Q: What are the two sequences?

A: The target is mannose-6-phosphate isomerase from Vibrio, possibly one domain of it: MDSLTFQIARCQHWLTQHALPRWQKTLSSQNGIFAEGLLSDGQEFSDGLLRFRVQPRQVYVFAHATELELIDGRTQVFSAIEQGFKHFGSPSSGYRFALCESNDSKSVAINLYEQAFALLGFAWHYKLAADEHSLHSMEAIYQRISAYLWDTAKGGFF

The starting binder is a 65-residue minibinder: DDDDDDDDDSRAFRRAVRARFGEGSERAEWLIDVDDDLRRNDDDGDDDDDDVKLILRSVLDVLLS

Folding the sequences together gives this model.
Amino acid sequence: MDSLTFQIARCQHWLTQHALPRWQKTLSSQNGIFAEGLLSDGQEFSDGLLRFRVQPRQVYVFAHATELELIDGRTQVFSAIEQGFKHFGSPSSGYRFALCESNDSKSVAINLYEQAFALLGFAWHYKLAADEHSLHSMEAIYQRISAYLWDTAKGGFF
Amino acid sequence: DDDDDDDDDSRAFRRAVRARFGEGSERAEWLIDVDDDLRRNDDDGDDDDDDVKLILRSVLDVLLS
């Protein structure tokens, strides 16, 4: 038996038995949204704030693990992109910082970092699903990012 | 004189995008624009923008891998 192959398999089993299942359990089948966080004992954590950036991060994790053939995370990825993201916004309107009951100005703000994470999520969704709508959504999101990052380079209104 | 390496990398990237998504495709143009924007703004001193630029580079890598 190849010792390196055995150690890789043990590491992969630890990932599939501990890390991925704990986060997978937080995914709501009703709305496609992952929990804000987990406590050290595995319980879900929330202080009434559910940040958007958590969602594309989980999409990346499950999509990448699927590409590596460690799990079949397609259900999680598709549910998050097709249902979960829509609770936070859209490619054309931008994705809000977070969901919270108060809908205060911080939670509804359209921040650059959230849009970049949305792009990453859609990129991984496209890689798994070959869905051209994801690629079109990414272009719309980039137009917003581009305007924010390099607006002086694009020139002004004539 | 090291500008030749940058020019070669940009040309290779454009070729890869066009091979993956088709020449003249509207999809290819916006990806090339992202790479051009990243290269043109590489020496910008704004630290907050650096994290976004890294994410954008990762997006390109994912789509072309």

Q: Where does the binder sit?

A: It lies across target helices that present nonpolar side chains, including Y113, F117, L120, M138, Y142, L149 and W150, alongside the charged K127, E132 and E139. The binder meets them mainly with helices 2 and 3, plus F21 from helix 1. Every structure and outcome here is computed by a model, without experimental confirmation. Each candidate is built on and compared with the reference, the best design so far.

Q: What comes of D to T at position 49, L to I at 56 and L to Y at 63, all in binder helix 3?

A: A large predicted loss. T49 still meets the target's L149, but I56 loses the target's I145, Y63 loses A123, and the binder's F21 leaves L135. The replacements for leucine may fit poorly, though no single mutation can be blamed.

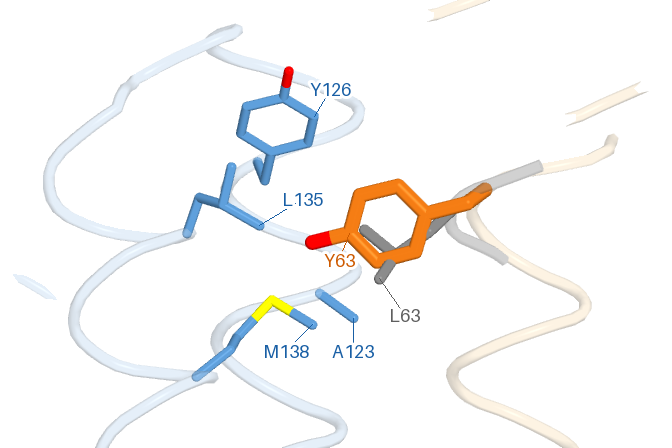
L to Y at binder position 63 near target A123, Y126, L135 and M138, with the old side chain gray, the new one orange and target residues blue. Here and below, any dashes link polar atoms that lie close in one sampled model; the discussion ignores those that don't recur across predictions.

Q: How about N to M at position 41, in helix 2, with I to M at 55, in helix 3?

A: The candidate ranks far lower. Position 41 trades the target's W150 for L149, while M55 keeps A116 and F117 and adds Y113. Leaving W150 may be costly, or flexible methionine may pack less snugly than isoleucine.

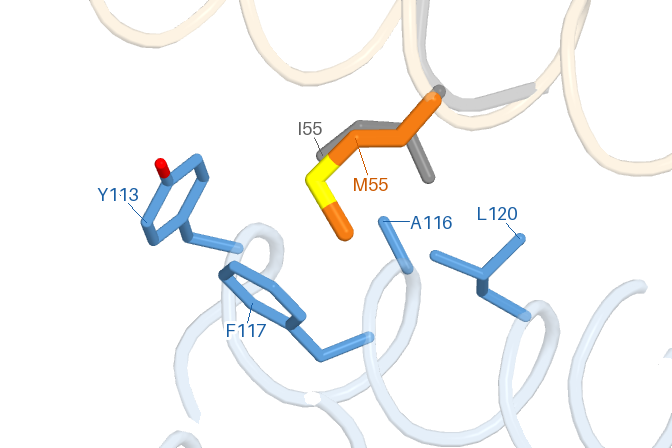
I to M at binder position 55, with target Y113, A116, F117 and L120.

Q: And D to E at position 51 with L to N at 56?

A: Predicted affinity decreases sharply. D51 lies against the target's Y113 and L56 against Y142 and I145, but the mutant cannot be placed reliably, so its contacts are unknown. Putting a polar amide on a nonpolar surface is a plausible cause.

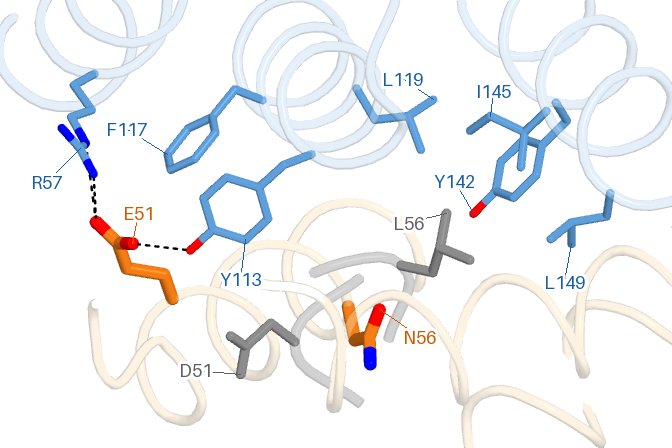
L to N at binder position 56 and D to E at 51, with target residues including Y113, Y142, I145 and L149.

Q: What does V to M at position 34 do?

A: It gives a predicted gain and becomes the reference. This helix 2 residue rests on the target's Y142 before and after, while the binder's L56 loses that contact. The longer, pliable methionine may cover the ring better than valine does.

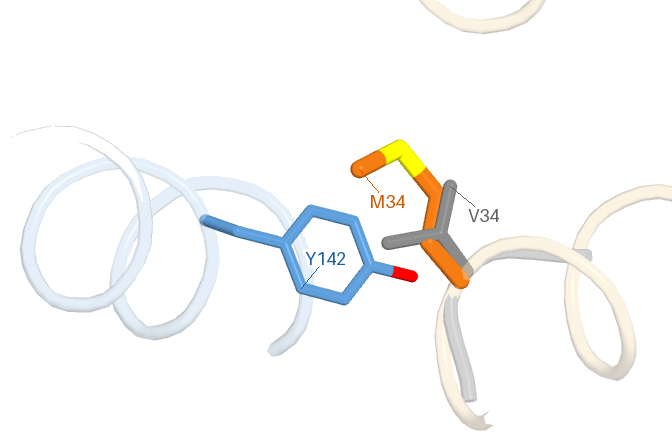
V to M at binder position 34, beside target Y142.

Q: What about W to N at position 30 and K to W at 53?

A: Together they are expected to hurt badly. In helix 2, W30 spans the target's M138, E139 and Y142, whereas N30 holds no lasting contact. In helix 3, position 53 shifts from W150 to L149. The binder's R27 gains a salt bridge to E139, but F21 loses its packing and D37 its hydrogen bond to W150. Removing the broad ring at 30 probably contributes.

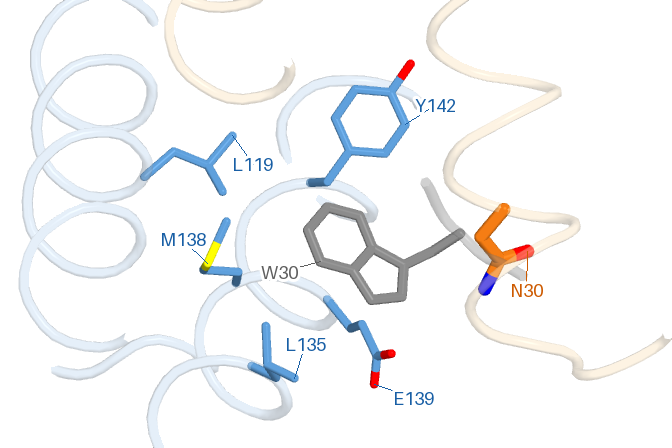
W to N at binder position 30, with target L119, L135, M138, E139 and Y142.

Q: How does R to W at position 27 fare with K to P at 53?

A: It ranks much worse. W27, in helix 2, gives up the salt bridge to the target's E132 and lies against L135, H136 and E139. P53 leaves W150 for F157, and the binder's F21, D37 and D49 also lose contacts. Proline lacks the backbone NH a helix needs, so it may distort helix 3.

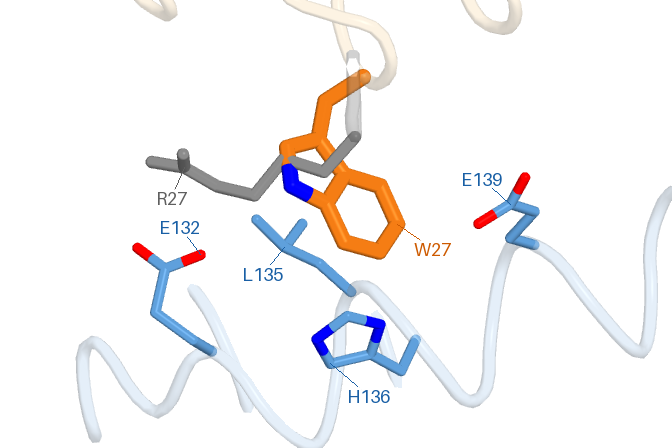
R to W at binder position 27, with target E132, L135, H136 and E139.

Q: What happens with D to S at position 51, I to V at 55 and L to N at 63?

A: The predicted loss is large. S51 stays on the target's Y113, but the shorter V55 no longer reaches it. N63 loses Y126 and only grazes A123 and M138. The binder's R27 moves onto Y126 and loses its salt bridge, while F21 comes off the target. Helix 3 appears to have too little nonpolar surface left.

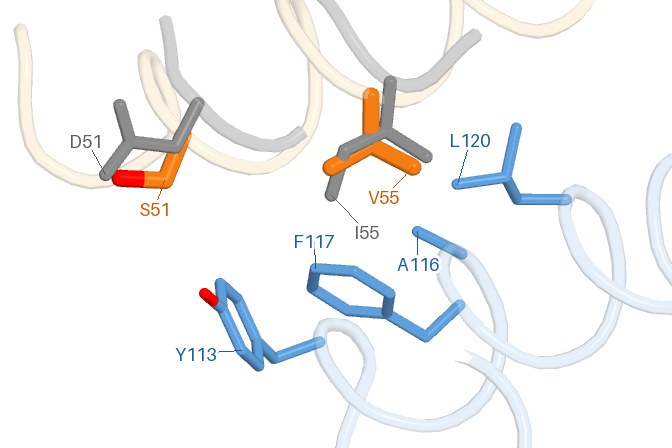
I to V at binder position 55 and D to S at 51, with target Y113, A116, F117 and L120.

Q: And D to S at position 7 with D to H at 49?

A: Predicted affinity increases, and both mutations enter the reference. Position 7 is in a loop, without a persistent target contact either way. H49 keeps the contact with the target's L149, which the binder's V52 now also reaches, while L56 loses I145. A largely neutral ring may suit leucine better than a carboxylate does, but the pair is not separated.

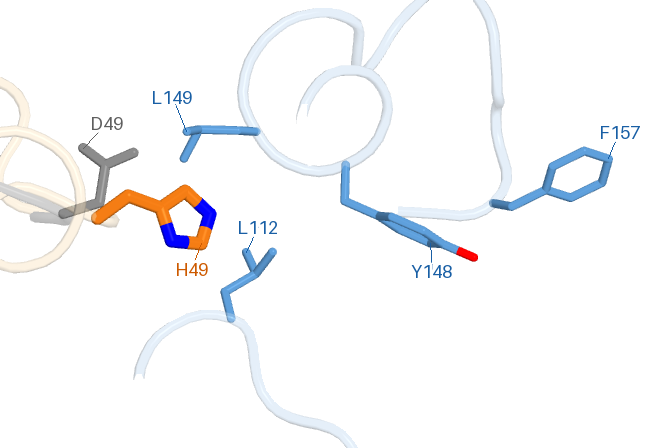
D to H at binder position 49, with target L112, Y148, L149 and F157.

Q: What follows from D to Y at position 37, D to M at 51 and V to Q at 62?

A: This combination ranks far lower. Y37, in helix 2, leaves the target's Y142 and W150 for L149 and A153, and M51 stays on Y113. Q62, late in helix 3, hydrogen-bonds to K127 but loses A123. The binder's D33 and M34 gain hydrogen bonds to Y142, yet L38 and N41 leave W150 and H49 leaves L149. The new polar contacts seem not to repay the lost packing.

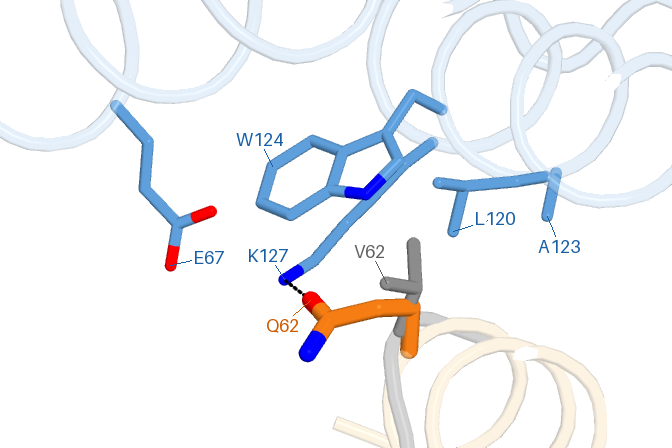
V to Q at binder position 62, with target E67, L120, A123, W124 and K127.

Q: How about E to S at position 26 with D to E at 51?

A: The ranking is essentially unchanged, so the reference stays. Neither residue at 26, in helix 2, holds on to the target, and E51 meets the target's Y113 as D51 does. This tolerance suggests that N56 is the problem in the earlier candidate containing E51.

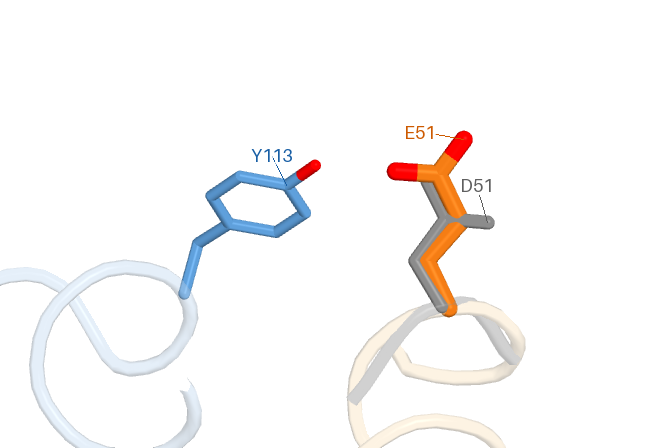
D to E at binder position 51, beside target Y113.

Q: What does V to I at position 52 do?

A: It is predicted to make little difference and is not kept. Both side chains sit on the target's L112, Y113 and L149, so this helix 3 position seems to accept an extra methylene without benefiting.

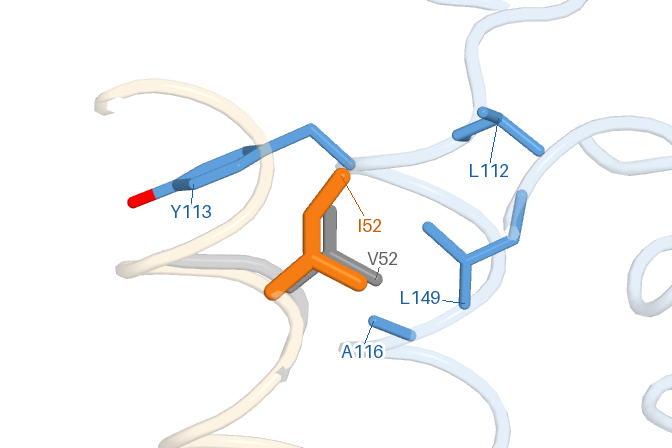
V to I at binder position 52, with target L112, Y113, A116 and L149.

Q: And D to Q at position 37?

A: It ranks about level, and the reference stands. Q37 remains against the target's W150 but drops the hydrogen bond to Y142, which instead bonds with the binder's D33 and the M34 backbone. The binder's L56 gains W150 while L63 loses Y126. These exchanges may roughly cancel.

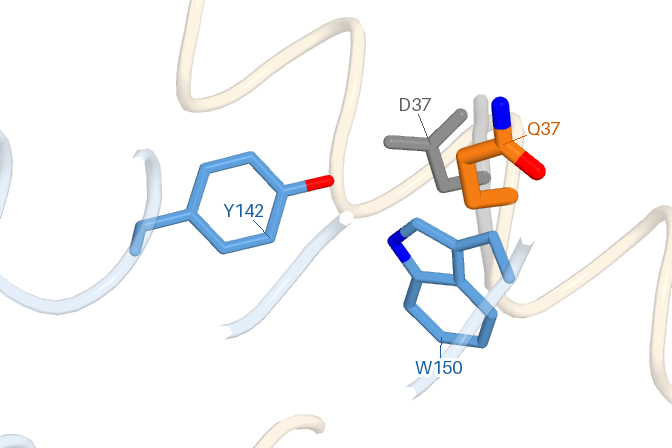
D to Q at binder position 37, with target Y142 and W150.

Q: What about E to S at position 26, R to A at 27 and D to Q at 37 together?

A: They are expected to help, and all join the reference. S26 hydrogen-bonds to the target's E139. A27 keeps L135 but gives up the E132 salt bridge. Q37 stays on W150, with D33 and the M34 backbone again bonding to Y142. The mutations at 26 and 37 bring no gain in earlier candidates, so perhaps shrinking 27 lets serine approach E139, though A27 is never tried alone.

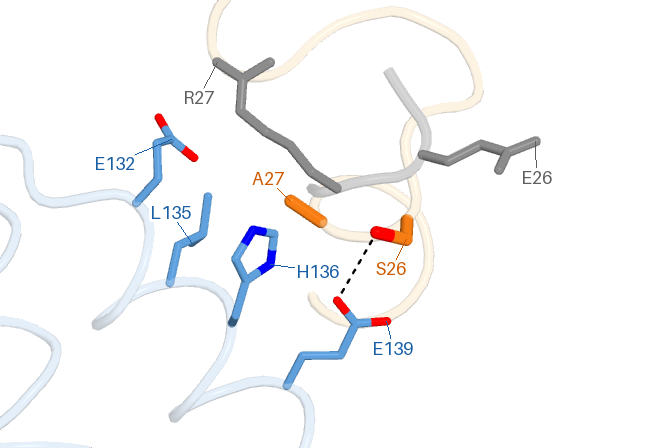
R to A at binder position 27 and E to S at 26, with target E132, L135, H136 and E139.

Q: What comes of M to Y at position 34, N to I at 41 and V to F at 59?

A: A predicted loss. Y34 touches the target's Y142 without the backbone hydrogen bond, and I41 stays on W150. F59, in helix 3, keeps L119 and L120 and extends to A123 and M138. The binder's L56 gains L112, but L38, H49 and D51 lose W150, L149 and Y113 respectively. The bulkier rings may push the helices out of position.

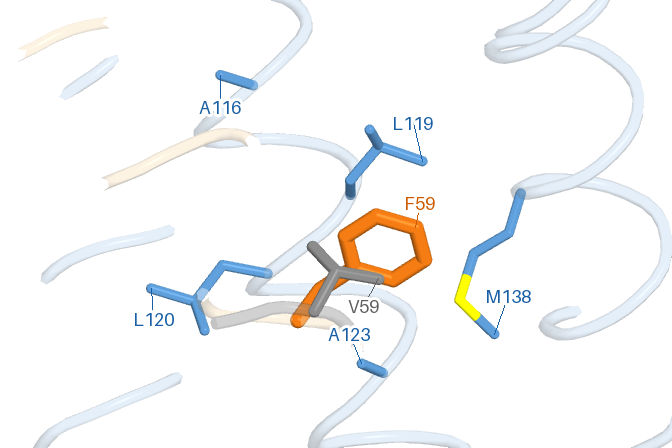
V to F at binder position 59, with target A116, L119, L120, A123 and M138.

Q: How does Q to D at position 37 fare with H to D at 49?

A: Restoring these aspartates ranks worse. D37 hydrogen-bonds to the target's Y142 and W150, but the binder's D33 and M34 lose their bonds to Y142. D49 keeps L149 and lacks histidine's contact with L112. The result fits a preference for less charge beside these nonpolar residues, without showing which position matters more.

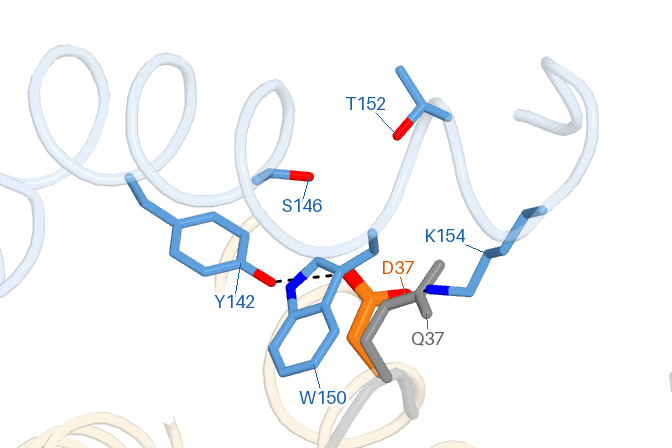
Q to D at binder position 37, with target Y142, S146, W150, T152 and K154.

Q: And S to T at position 25?

A: Predicted affinity holds steady, and the mutation is not adopted. This loop position makes no stable target contact with either residue, so the added methyl probably has nothing to act on.

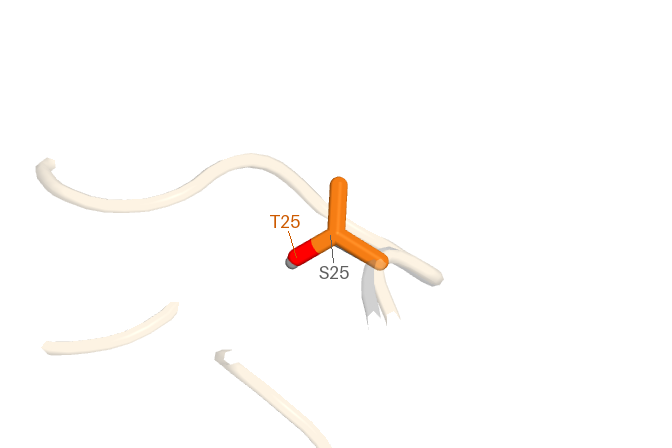
S to T at binder position 25, with no target residue close enough to draw.

Q: What happens with F to I at position 21 and L to V at 56?

A: The candidate ranks far worse. I21 still meets the target's Y126 and L135. L56 sits against A116 and W150 in the reference, whereas V56 only brushes A116, L119 and L149. The binder's K53 gains L149, but D33 loses its packing on Y142 and L63 loses M138. Valine may be too short, although the missing ring at 21 could also matter.

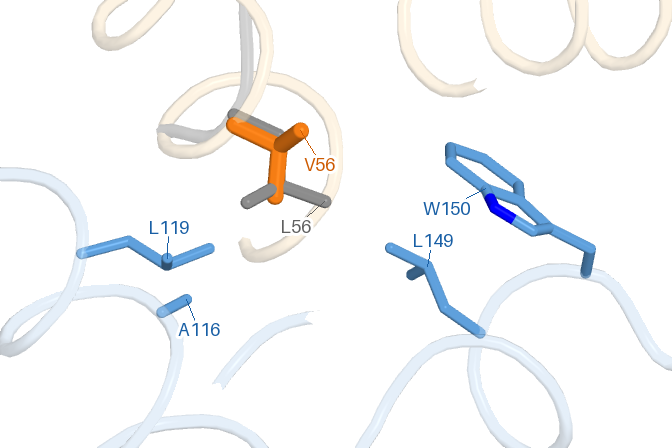
L to V at binder position 56, with target A116, L119, L149 and W150.

Q: What about D to N at position 33?

A: The prediction is neutral, leaving the reference in place. In helix 2, both residues lie against the target's Y142 and hydrogen-bond to it, suggesting that the charge is dispensable.

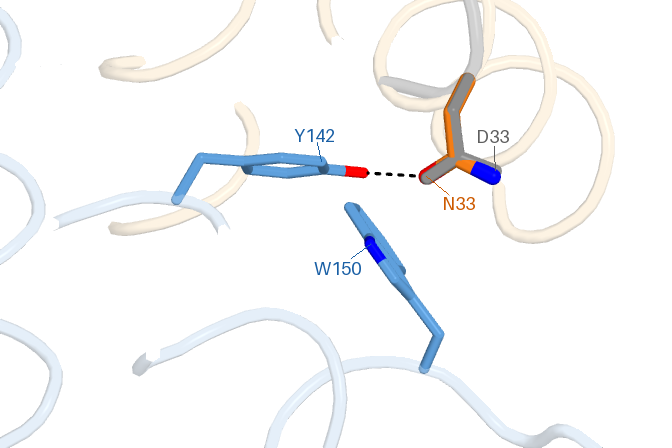
D to N at binder position 33, with target Y142 and W150.

Q: And D to E at position 42?

A: It ranks about the same and is not carried forward. Both acids occupy a loop and form no sustained contact with the target.

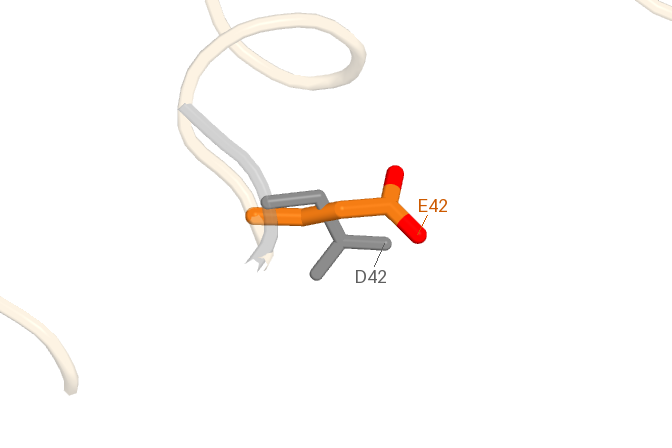
D to E at binder position 42, with no target residue near enough to draw.

Q: Which design is best overall?

A: The one carrying S7, S26, A27, M34, Q37 and H49. It ranks far higher than the start, and its interface is predicted with confidence.

Its sequence is: DDDDDDSDDSRAFRRAVRARFGEGSSAAEWLIDMDDQLRRNDDDGDDDHDDVKLILRSVLDVLLS

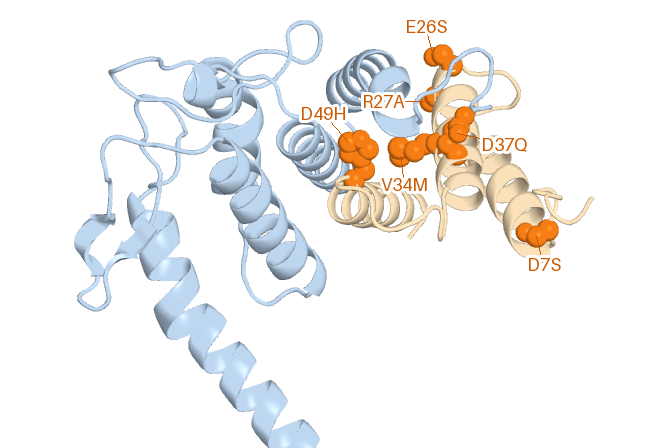
The whole final complex, with the target pale blue, the binder pale orange and side chains that differ from the start as orange spheres.

Q: What does this target want from a binder?

A: The predictions favor an aliphatic face on binder helix 3, with V52, I55, L56, V59, V62 and L63 covering target residues from L112 to K127, plus M138 and W150. Isoleucine serves equally at 52. Every candidate replacing I55, L56 or L63 is a large predicted loss, though always with other mutations present.

Elsewhere on the binder, they favor aromatic F21 against the target's Y126 and L135, and W30 across M138, E139 and Y142. Methionine at 34, on Y142, is the only gain traced to a single mutation. An acid or amide at 33 hydrogen-bonds to that same tyrosine. The binder's Q37, L38, N41 and K53 surround the target's W150, and H49 meets L112 and L149. Small S26 and A27 suit the edge near E139 and L135, where the salt bridge to E132 appears unnecessary. Conservative swaps at loop positions 25 and 42 matter little.

The predictions argue against shortening the nonpolar side chains of helix 3 or making them polar, placing proline in that helix, removing W30, crowding the interface with extra rings, and restoring the aspartates at 37 and 49 together.